# An antibody Fv against a Sporosarcina DUF2653 domain-containing protein

Target sequence: MEPLIISEQDIINSICLFMSHEKEIEPDEVEVELIYDDEAEMAFTAETCIQSETELIPTSKMIAALRLWIDLYTDLDGISAGIQLHFNENDGIYATVR

Starting Fv, with the heavy chain (HC) and light chain (LC) each numbered sequentially: VH: EVQLVQSGAEVKKPGASVKVSCKASGYTISTYGTYWVRQAPGQGLEWIGEINLLFNIINFNEKFKSRATLTVDTSTSTAYLELSSLRSEDTAVYYCARDFFMDYWGQGTLVTVSS VL: DIQMTQSPSSLSASVGDRVTITCKASQNVKNLVAWFQQKPGKAPKGLIRSASTLESGVPSRFSGSGSGTDFTLTISSLQPEDFATYYCQQAKGPPSTFGQGTKVEIK

Predicted starting complex, target first:
């Protein structure tokens, strides 16, 4: 079965959506930068900026945002879906869903 | 303050098309999904579909997929539902609503299909 | 498609009564459930999102609970303005679906 691909921009937008509901603010108030560092304990993280306050978003929270997106917009189950984050120089950070 | 203001009532003949507008104010229409729902007289609520520009997603209830078109004009902050090949059973109040929990609703647009 | 089954379909109650409406999903929908109130001739109004979170401006006598497949809307002390039809909705996956509605009438 072919995996579903979630682009870098859709990962960013999923984090915006997730944080907007968590903090009860508008999605466009959330700025997101995805971070890949293969020498770090968590290779994939994100940094959000809301009203000049930054927050480090751990991999587990990035995955939670993607599970919400899967539940809302696909036929897949966000609880059971296998989500993997990837990096390459052409596509940046992206996710596969099985 | 979030508002969704819909176009006025329409009377159509079978086979015609209708286009209902939904003007959003108080939020950025391109960062929220817009749901479309209808309610036939004396009946419950029926989801027609959604459009979400943030994720480039349009989803339809299979019942309407061949006849419905959803668009958003970001320059006017207006969402549109177009329903073609109208039948008498399409007589209903048509609503737009913001987001997947539909926290804000338009006032409704009555579409009457009669011969 | 995920089915939402509401019960009861109608009920009669007096001002001051505690009213409970239930909704059962045919599949696990997590907490992706909302509740709506609709008065005759008017658009539905959001009451509860995420199964238990009150929408802005909704009186505290309304509450929601549940997760997975079983959900409850409770009105702790029914007021005259609460006589309406109530709907649950699941947002988990397309298509979004509604319960059949529960009409709450004055006794």
């Amino acid at each position: 079965m072919e995996p579903l691909i979630i682009s870098e921009q859709d990962i960013i937008n999923s984090i915006c959506l997730f944080m907007s509901h968590e903090k009860e603010i508008e999605p466009d108030e959330v700025e997101v930068e995805l971070i890949y560092d293969d020498e770090a304990e968590m290779a994939f993280t994100a940094e959000t900026c809301i009203q000049s306050e930054t927050e480090l978003i751990p991999t587990s929270k990035m995955i939670a945002a993607l599970r919400l997106w899967i539940d809302l917009y696909t036929d897949l189950d966000g609880i059971s879906a296998g989500i993997q984050l990837h990096f390459n120089e052409n596509d940046g950070i992206y996710a596969t869903v099985r | 303050e979030v508002q969704l203001v819909q176009s006025g009532a329409e009377v159509k003949k079978p086979g015609a098309s209708v286009k209902v507008s939904c003007k959003a104010s108080g939020y950025t229409i391109s960062t929220y999904g817009t749901y479309w729902v209808r309610q036939a007289p004396g009946q419950g609520l029926e989801w027609i579909g959604e459009i979400n520009l943030l994720f480039n997603i349009i989803n339809f209830n299979e019942k309407f997929k061949s006849r419905a078109t959803l668009t958003v004009d970001t320059s006017t902050s207006t969402a549109y539902l177009e329903l073609s090949s109208l039948r008498s059973e399409d007589t209903a109040v048509y609503y737009c609503a913001r987001d997947f929990f539909m926290d804000y609703w338009g006032q409704g647009t009555l579409v009457t299909v009669s011969s | 498609d995920i089915q939402m089954t509401q019960s009861p379909s109608s009920l009669s109650a007096s001002v001051g009564d505690r009213v409970t409406i239930t909704c059962k999903a045919s599949q696990n929908v997590k907490n992706l459930v909302a509740w709506f109130q609709q008065k005759p001739g008017k658009a539905p109004k959001g009451l509860i999102r995420s199964a238990s979170t009150l929408e802005s401006g909704v009186p505290s006598r309304f509450s929601g609970s549940g997760s997975g497949t079983d959900f409850t809307l409770t009105i702790s002390s029914l007021q005259p303005e609460d006589f309406a039809t109530y709907y649950c909705q699941q947002a988990k996956g397309p298509p979004s679906t509604f319960g059949q509605g529960t009409k709450v009438e004055i006794k």

All the structures and binding effects here are computed estimates that would need confirming by experiment.

## Round 1: HC Y32->E and HC L54->G

We began with HC Y32->E and HC L54->G, which loosened the predicted hold on the target. In CDR-H1, the tyrosine had hydrogen-bonded to target E26 and packed against E26 and P27. Glutamate still touched P27 but set a negative charge beside E26. In CDR-H2, glycine kept leucine's backbone hydrogen bond to target N13 but lost its packing there. Repulsion and lost packing could both have contributed, and we kept neither substitution.

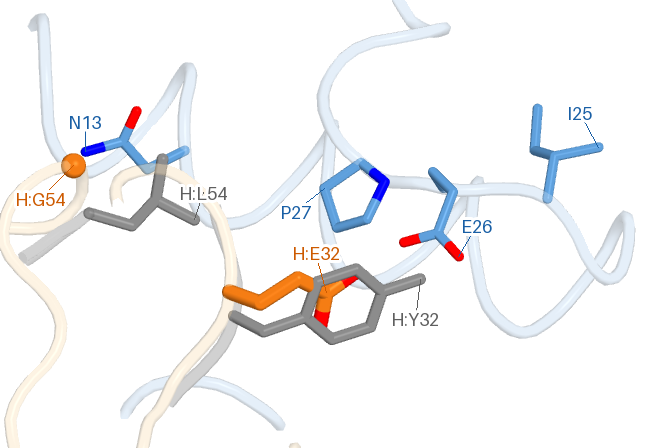
HC Y32->E and HC L54->G with target N13, I25, E26 and P27, showing old side chains in gray, new ones in orange and target residues in blue. Throughout, dashed lines are the polar contacts of just the one model drawn; the text follows the consensus of the predictions, so the two can differ.

## Round 2: LC R49->S

With LC R49->S, predicted affinity held about steady. This framework arginine had formed a salt bridge with target E24, whereas serine made no lasting contact. The bridge apparently added little, as can happen when water competes for the charges. Arginine stayed.

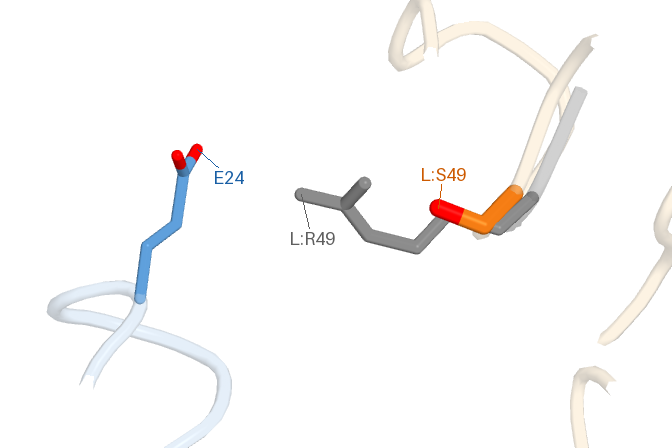
LC R49->S with target E24.

## Round 3: HC R98->P

Between the working design and the HC R98->P variant, the working design was predicted to bind far better. The arginine, at the base of CDR-H3, had paired with target E26, and with proline the complex could not be modelled reliably. Proline removes the charge and restricts the backbone, so either could have been responsible.

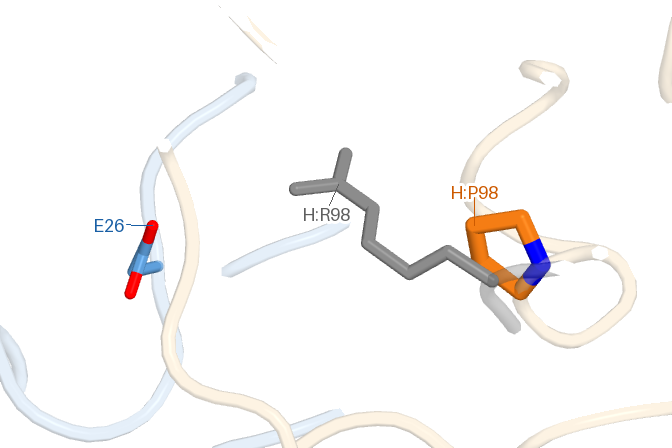
HC R98->P with target E26.

## Round 4: HC F55->L

HC F55->L made the antibody a worse binder in the prediction. The CDR-H2 phenylalanine had lain against target D10, N13, S14, L17, W69 and Y73. Leucine reached only N13 and Y73, and the hydrogen bond from HC N52 to target Y73 disappeared. This patch seemed to need the breadth of a ring, which we retained.

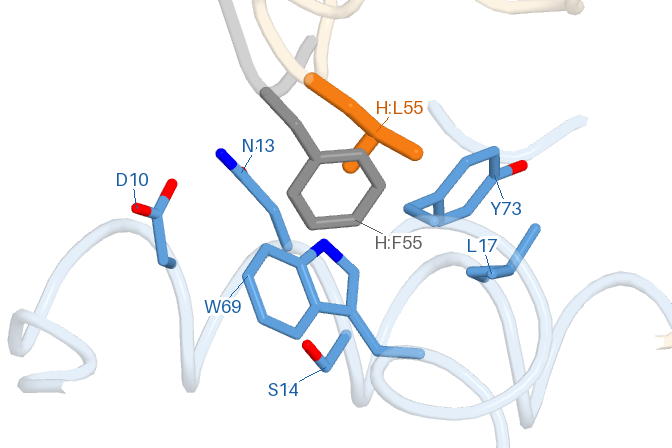
HC F55->L with target D10, N13, S14, L17, W69 and Y73.

## Round 5: HC R98->L and HC D99->N

Together, HC R98->L and HC D99->N left the predicted grip far looser. These CDR-H3 residues had supplied the salt bridge to target E26 and a hydrogen bond to target H21, respectively, and the variant had no dependable docking. Leucine, like proline, lacks the positive charge, which pointed toward the arginine, though we could not clear the asparagine. Both were dropped.

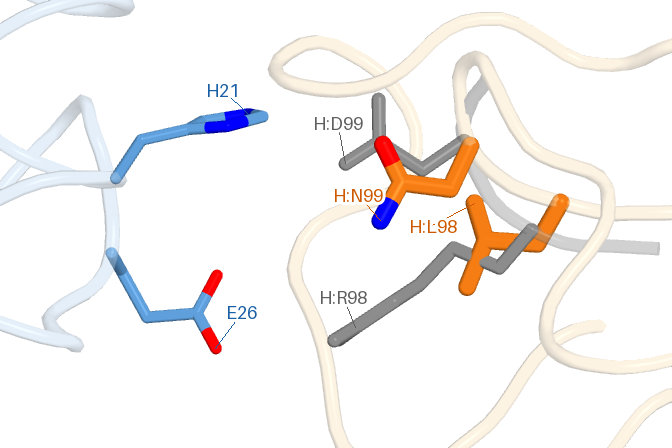
HC R98->L and HC D99->N with target H21 and E26.

## Round 6: LC L32->K and LC K92->F

We next introduced LC L32->K and LC K92->F, and computed affinity fell sharply. The CDR-L1 leucine had rested on target L68. The CDR-L3 lysine had packed and formed a salt bridge with target D71, while its backbone bonded to that of target L72. No trustworthy complex emerged. Putting charge on a greasy patch and a ring beside an acid may have mismatched both sites, and we discarded the pair.

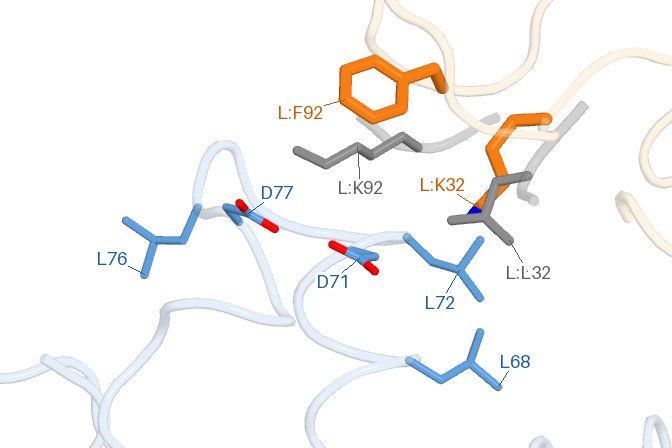
LC L32->K and LC K92->F with target L68, D71, L72, L76 and D77.

## Round 7: HC T28->Y

Of the working design and the HC T28->Y variant, neither was clearly the better predicted binder. In CDR-H1, threonine's hydrogen bond to target D28 gave way to tyrosine packing on the same residue, and HC F101 picked up contact with target H21. It looked like an even trade, so threonine remained.

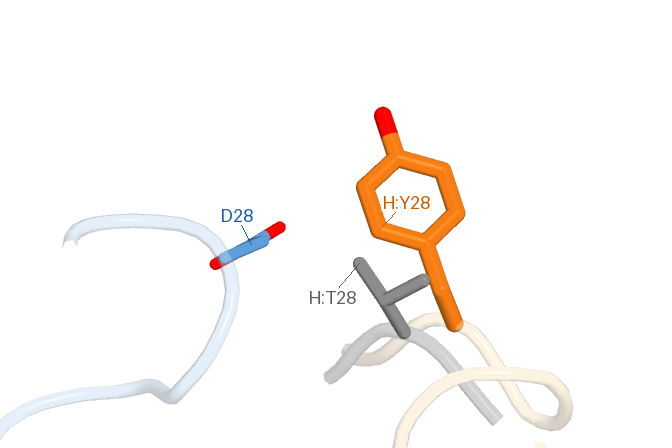
HC T28->Y with target D28.

## Round 8: LC P94->K

LC P94->K was predicted to make the antibody bind worse. The CDR-L3 proline had packed on target Y73, whereas lysine hydrogen-bonded to the backbone of target L72. Meanwhile, LC K92 lost its own backbone bond to L72, and HC E50 came off Y73. Proline may have been holding the loop in shape, and we kept it.

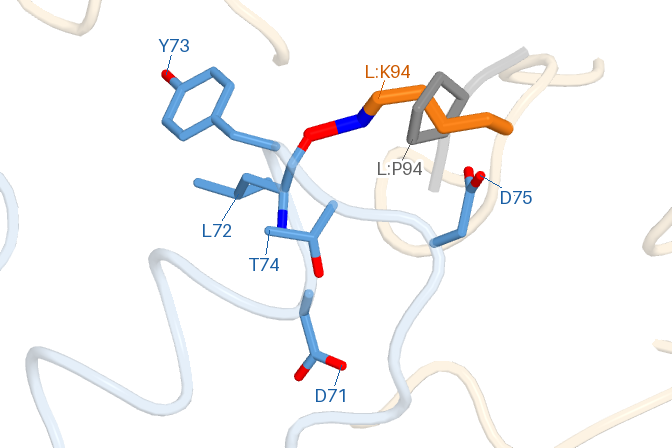
LC P94->K with target D71, L72, Y73, T74 and D75.

## Round 9: LC N28->G and LC L32->Y

LC N28->G with LC L32->Y loosened the modelled hold. Glycine gave up asparagine's packing on target I79. Tyrosine kept leucine's contact with target L68, spread onto D71 and L72, and hydrogen-bonded to D71, but the backbone bond between LC K92 and target L72 was lost. The added contacts did not rescue this CDR-L1 pair, perhaps because the ring crowded CDR-L3 or glycine made its own loop too flexible. We kept neither.

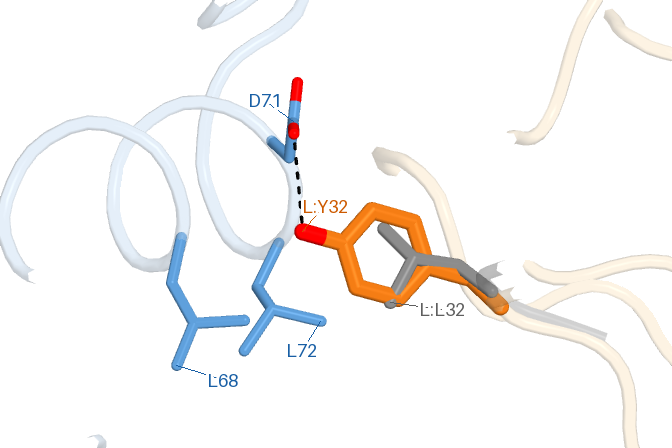
LC L32->Y with target L68, D71 and L72.

## Round 10: LC A91->K and LC G93->R

When LC A91->K and LC G93->R went into CDR-L3, predicted affinity dropped steeply. Alanine had only grazed target D71 and L72, and glycine had bonded to D71 backbone to backbone. The variant could not be placed with confidence and was set aside. Positive charges might seem suited to this acidic stretch, but there may have been no room for such long side chains.

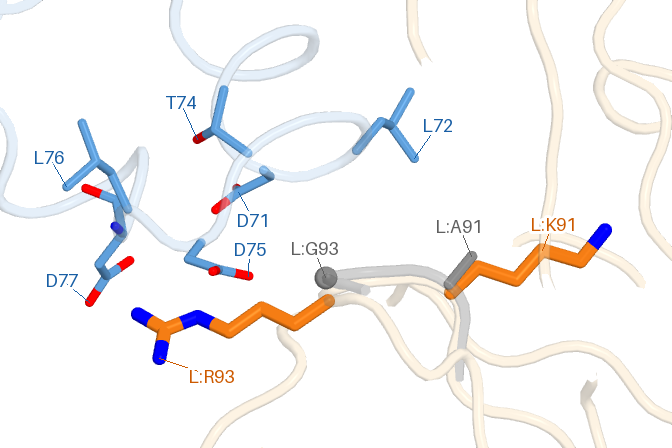
LC A91->K and LC G93->R with target D71, L72, T74, D75, L76 and D77.

## Round 11: LC S96->T

Comparing the working design with the LC S96->T variant, the prediction favored the variant. Neither residue at this CDR-L3 position made steady contact with the target, although HC T31 gained packing on target D28. The contacts offered no direct explanation; threonine's extra methyl may have helped settle the loop. This became the working design.

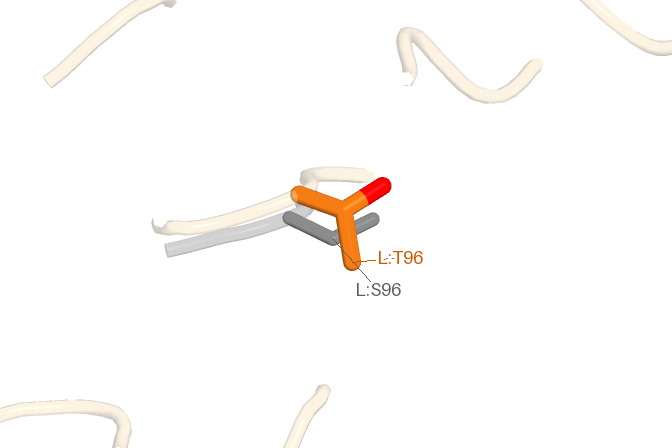
LC S96->T, with no target residue close enough to draw.

## Round 12: LC P95->T

Next door, LC P95->T made the antibody bind better in the model. Again, neither side chain engaged the target. Elsewhere, HC Y32 and HC R98 regained their bonds to target E26, and HC F55 its packing on target D10, while HC T31, LC N28 and LC L32 lost touch with target D28, I79 and L68, respectively. Freeing the backbone may have let the Fv reseat itself. We carried the threonine forward.

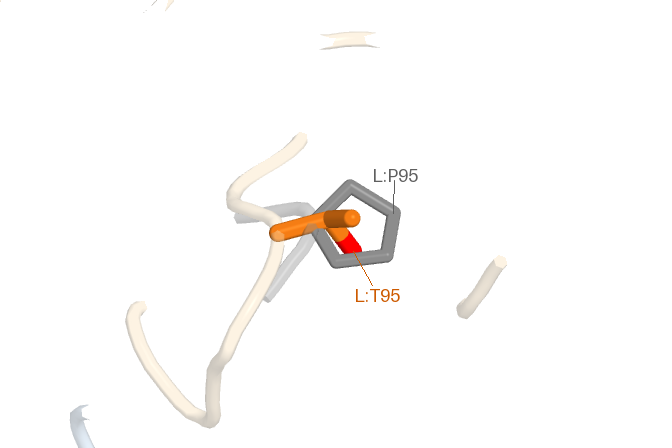
LC P95->T, with no target residue near enough to show.

## Round 13: HC L54->F and HC D99->G

HC L54->F and HC D99->G tightened the predicted hold. Phenylalanine preserved leucine's backbone bond and packing at target N13 and extended onto C16 and P27. Glycine surrendered aspartate's hydrogen bond to target H21. A larger nonpolar surface at HC position 54 was a plausible benefit, consistent with the glycine tried there in round 1, but neither substitution was tested alone. Both joined the working design.

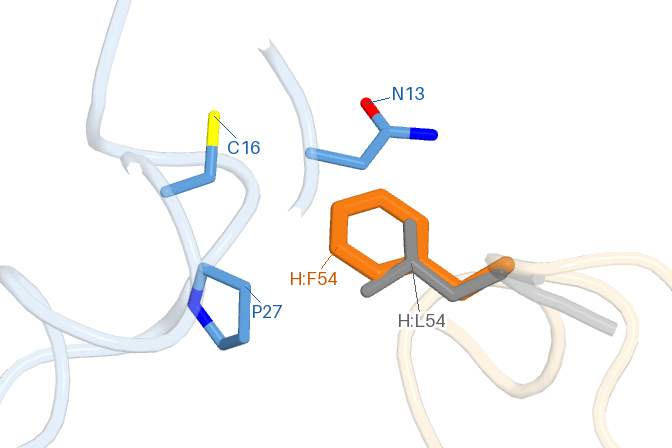
HC L54->F with target N13, C16 and P27.

## Round 14: LC K92->S

After LC K92->S, computed affinity stayed about level. By now the lysine was hydrogen-bonding to the backbone of target L76, besides packing and pairing with target D71. Serine merely brushed D71, and LC K30 lost a salt bridge to target D77, though LC L32 moved onto D71. The lysine's charge thus seemed dispensable in this design, but with no gain from serine, it stayed.

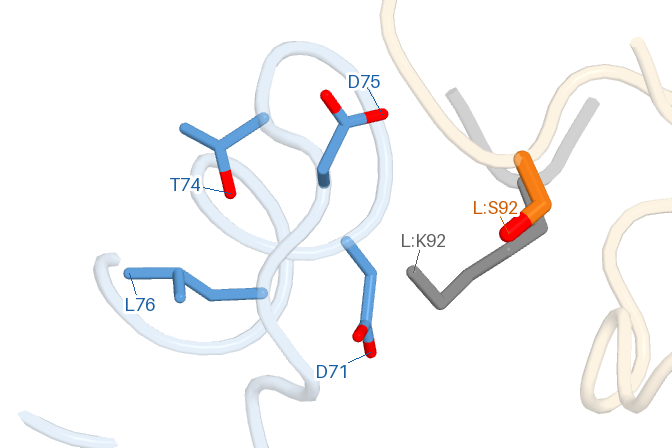
LC K92->S with target D71, T74, D75 and L76.

## Round 15: HC Y35->A and LC P94->S

Set against the variant carrying HC Y35->A and LC P94->S, the working design was by far the better predicted binder. Alanine lost the CDR-H1 tyrosine's faint contact with target Y73. Serine replaced proline's packing, now on target T74 and D75, with hydrogen bonds to D75. As in round 8, polar bonds may have been a poor exchange for a rigid ring, though removing the tyrosine could also have left a cavity within the Fv.

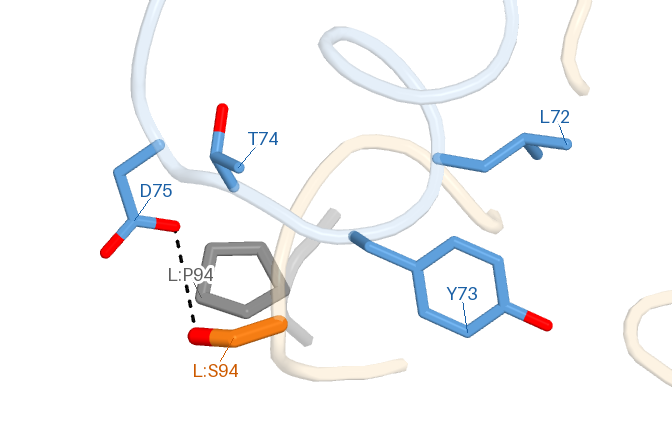
LC P94->S with target L72, Y73, T74 and D75.

## Round 16: HC E50->V

HC E50->V was predicted to make binding far worse. This CDR-H2 glutamate had scarcely reached target Y73, and valine made no steady contact. HC F100 also lost its packing on target L17, as did LC K92 on target D71. So slight a direct contact hardly explained the drop; the glutamate, which we retained, may have been supporting neighboring loops.

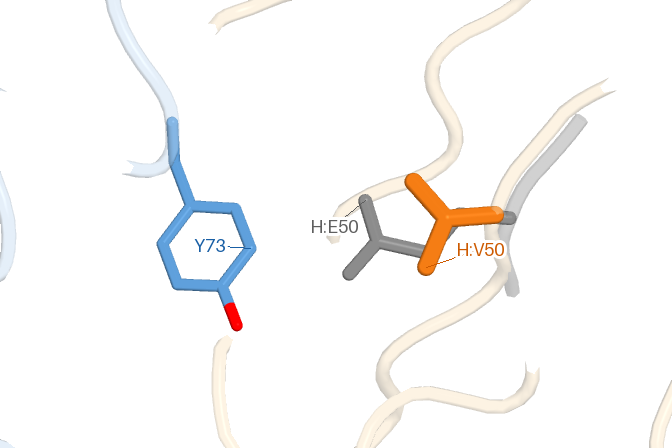
HC E50->V with target Y73.

## Round 17: HC F101->H and LC K30->Y

HC F101->H and LC K30->Y left the modelled grip much looser. The CDR-H3 phenylalanine had packed on target H21. The CDR-L1 lysine had lain along target D71 and I79 and formed salt bridges with D71 and D77. Without a reliable model of the variant, we could not tell whether the more polar ring or the missing charge mattered more. Neither was kept.

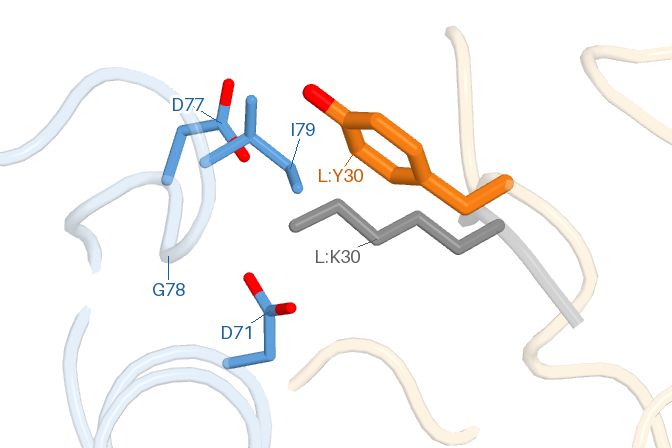
LC K30->Y laid onto the earlier design's pose, with target D71, D77, G78 and I79.

## Round 18: LC K30->R

With LC K30->R, expected affinity was essentially unchanged. Arginine maintained the salt bridges to target D71 and D77 and the packing on I79, though not the packing on D71. Either long, positive side chain seemed to serve, and lysine remained.

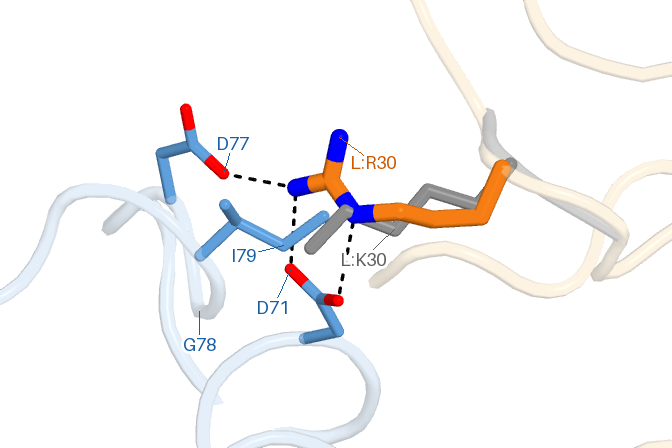
LC K30->R with target D71, D77, G78 and I79.

## What this target wants from a binder

The best design came from round 13 and carried HC L54->F, HC D99->G, LC P95->T and LC S96->T. Its interface was modelled with confidence, and it was predicted to bind far better than the starting Fv.

Final sequence: VH: EVQLVQSGAEVKKPGASVKVSCKASGYTISTYGTYWVRQAPGQGLEWIGEINLFFNIINFNEKFKSRATLTVDTSTSTAYLELSSLRSEDTAVYYCARGFFMDYWGQGTLVTVSS VL: DIQMTQSPSSLSASVGDRVTITCKASQNVKNLVAWFQQKPGKAPKGLIRSASTLESGVPSRFSGSGSGTDFTLTISSLQPEDFATYYCQQAKGPTTTFGQGTKVEIK

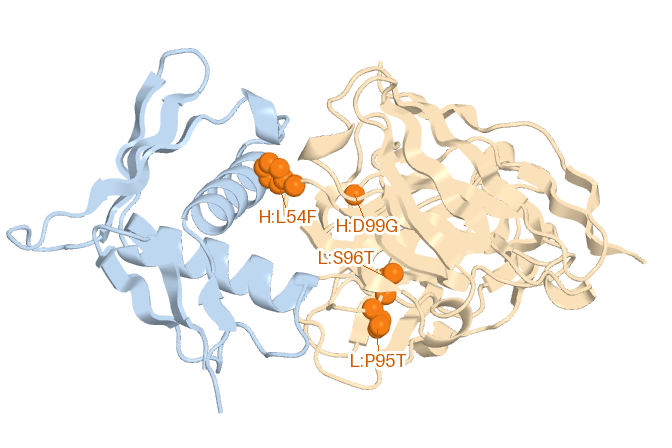
The whole final complex, with the target in pale blue, the binder in pale orange and side chains that differ from the start as orange spheres.

The predictions favored aromatic rings against the target's helices: HC F55 on the patch around target L17, W69 and Y73, and probably HC F54 reaching target C16 and P27. HC F100 and HC F101 covered target H21, although their individual worth was not established.

For the acidic sites, they favored HC R98 and HC Y32 at target E26, and lysine or arginine at LC position 30 facing target D71 and D77. The salt bridges from LC R49 and LC K92 appeared optional. In CDR-L3, they favored small residues at LC positions 91 and 93, proline at 94, and threonines at 95 and 96, which helped without steadily touching the target.

The predictions argued against shrinking HC F55 or replacing HC E50 with valine. On the less certain evidence of paired substitutions, they also discouraged a negative charge beside target E26, removal of the HC Y35 ring, and long side chains where CDR-L3 ran close to the target's backbone.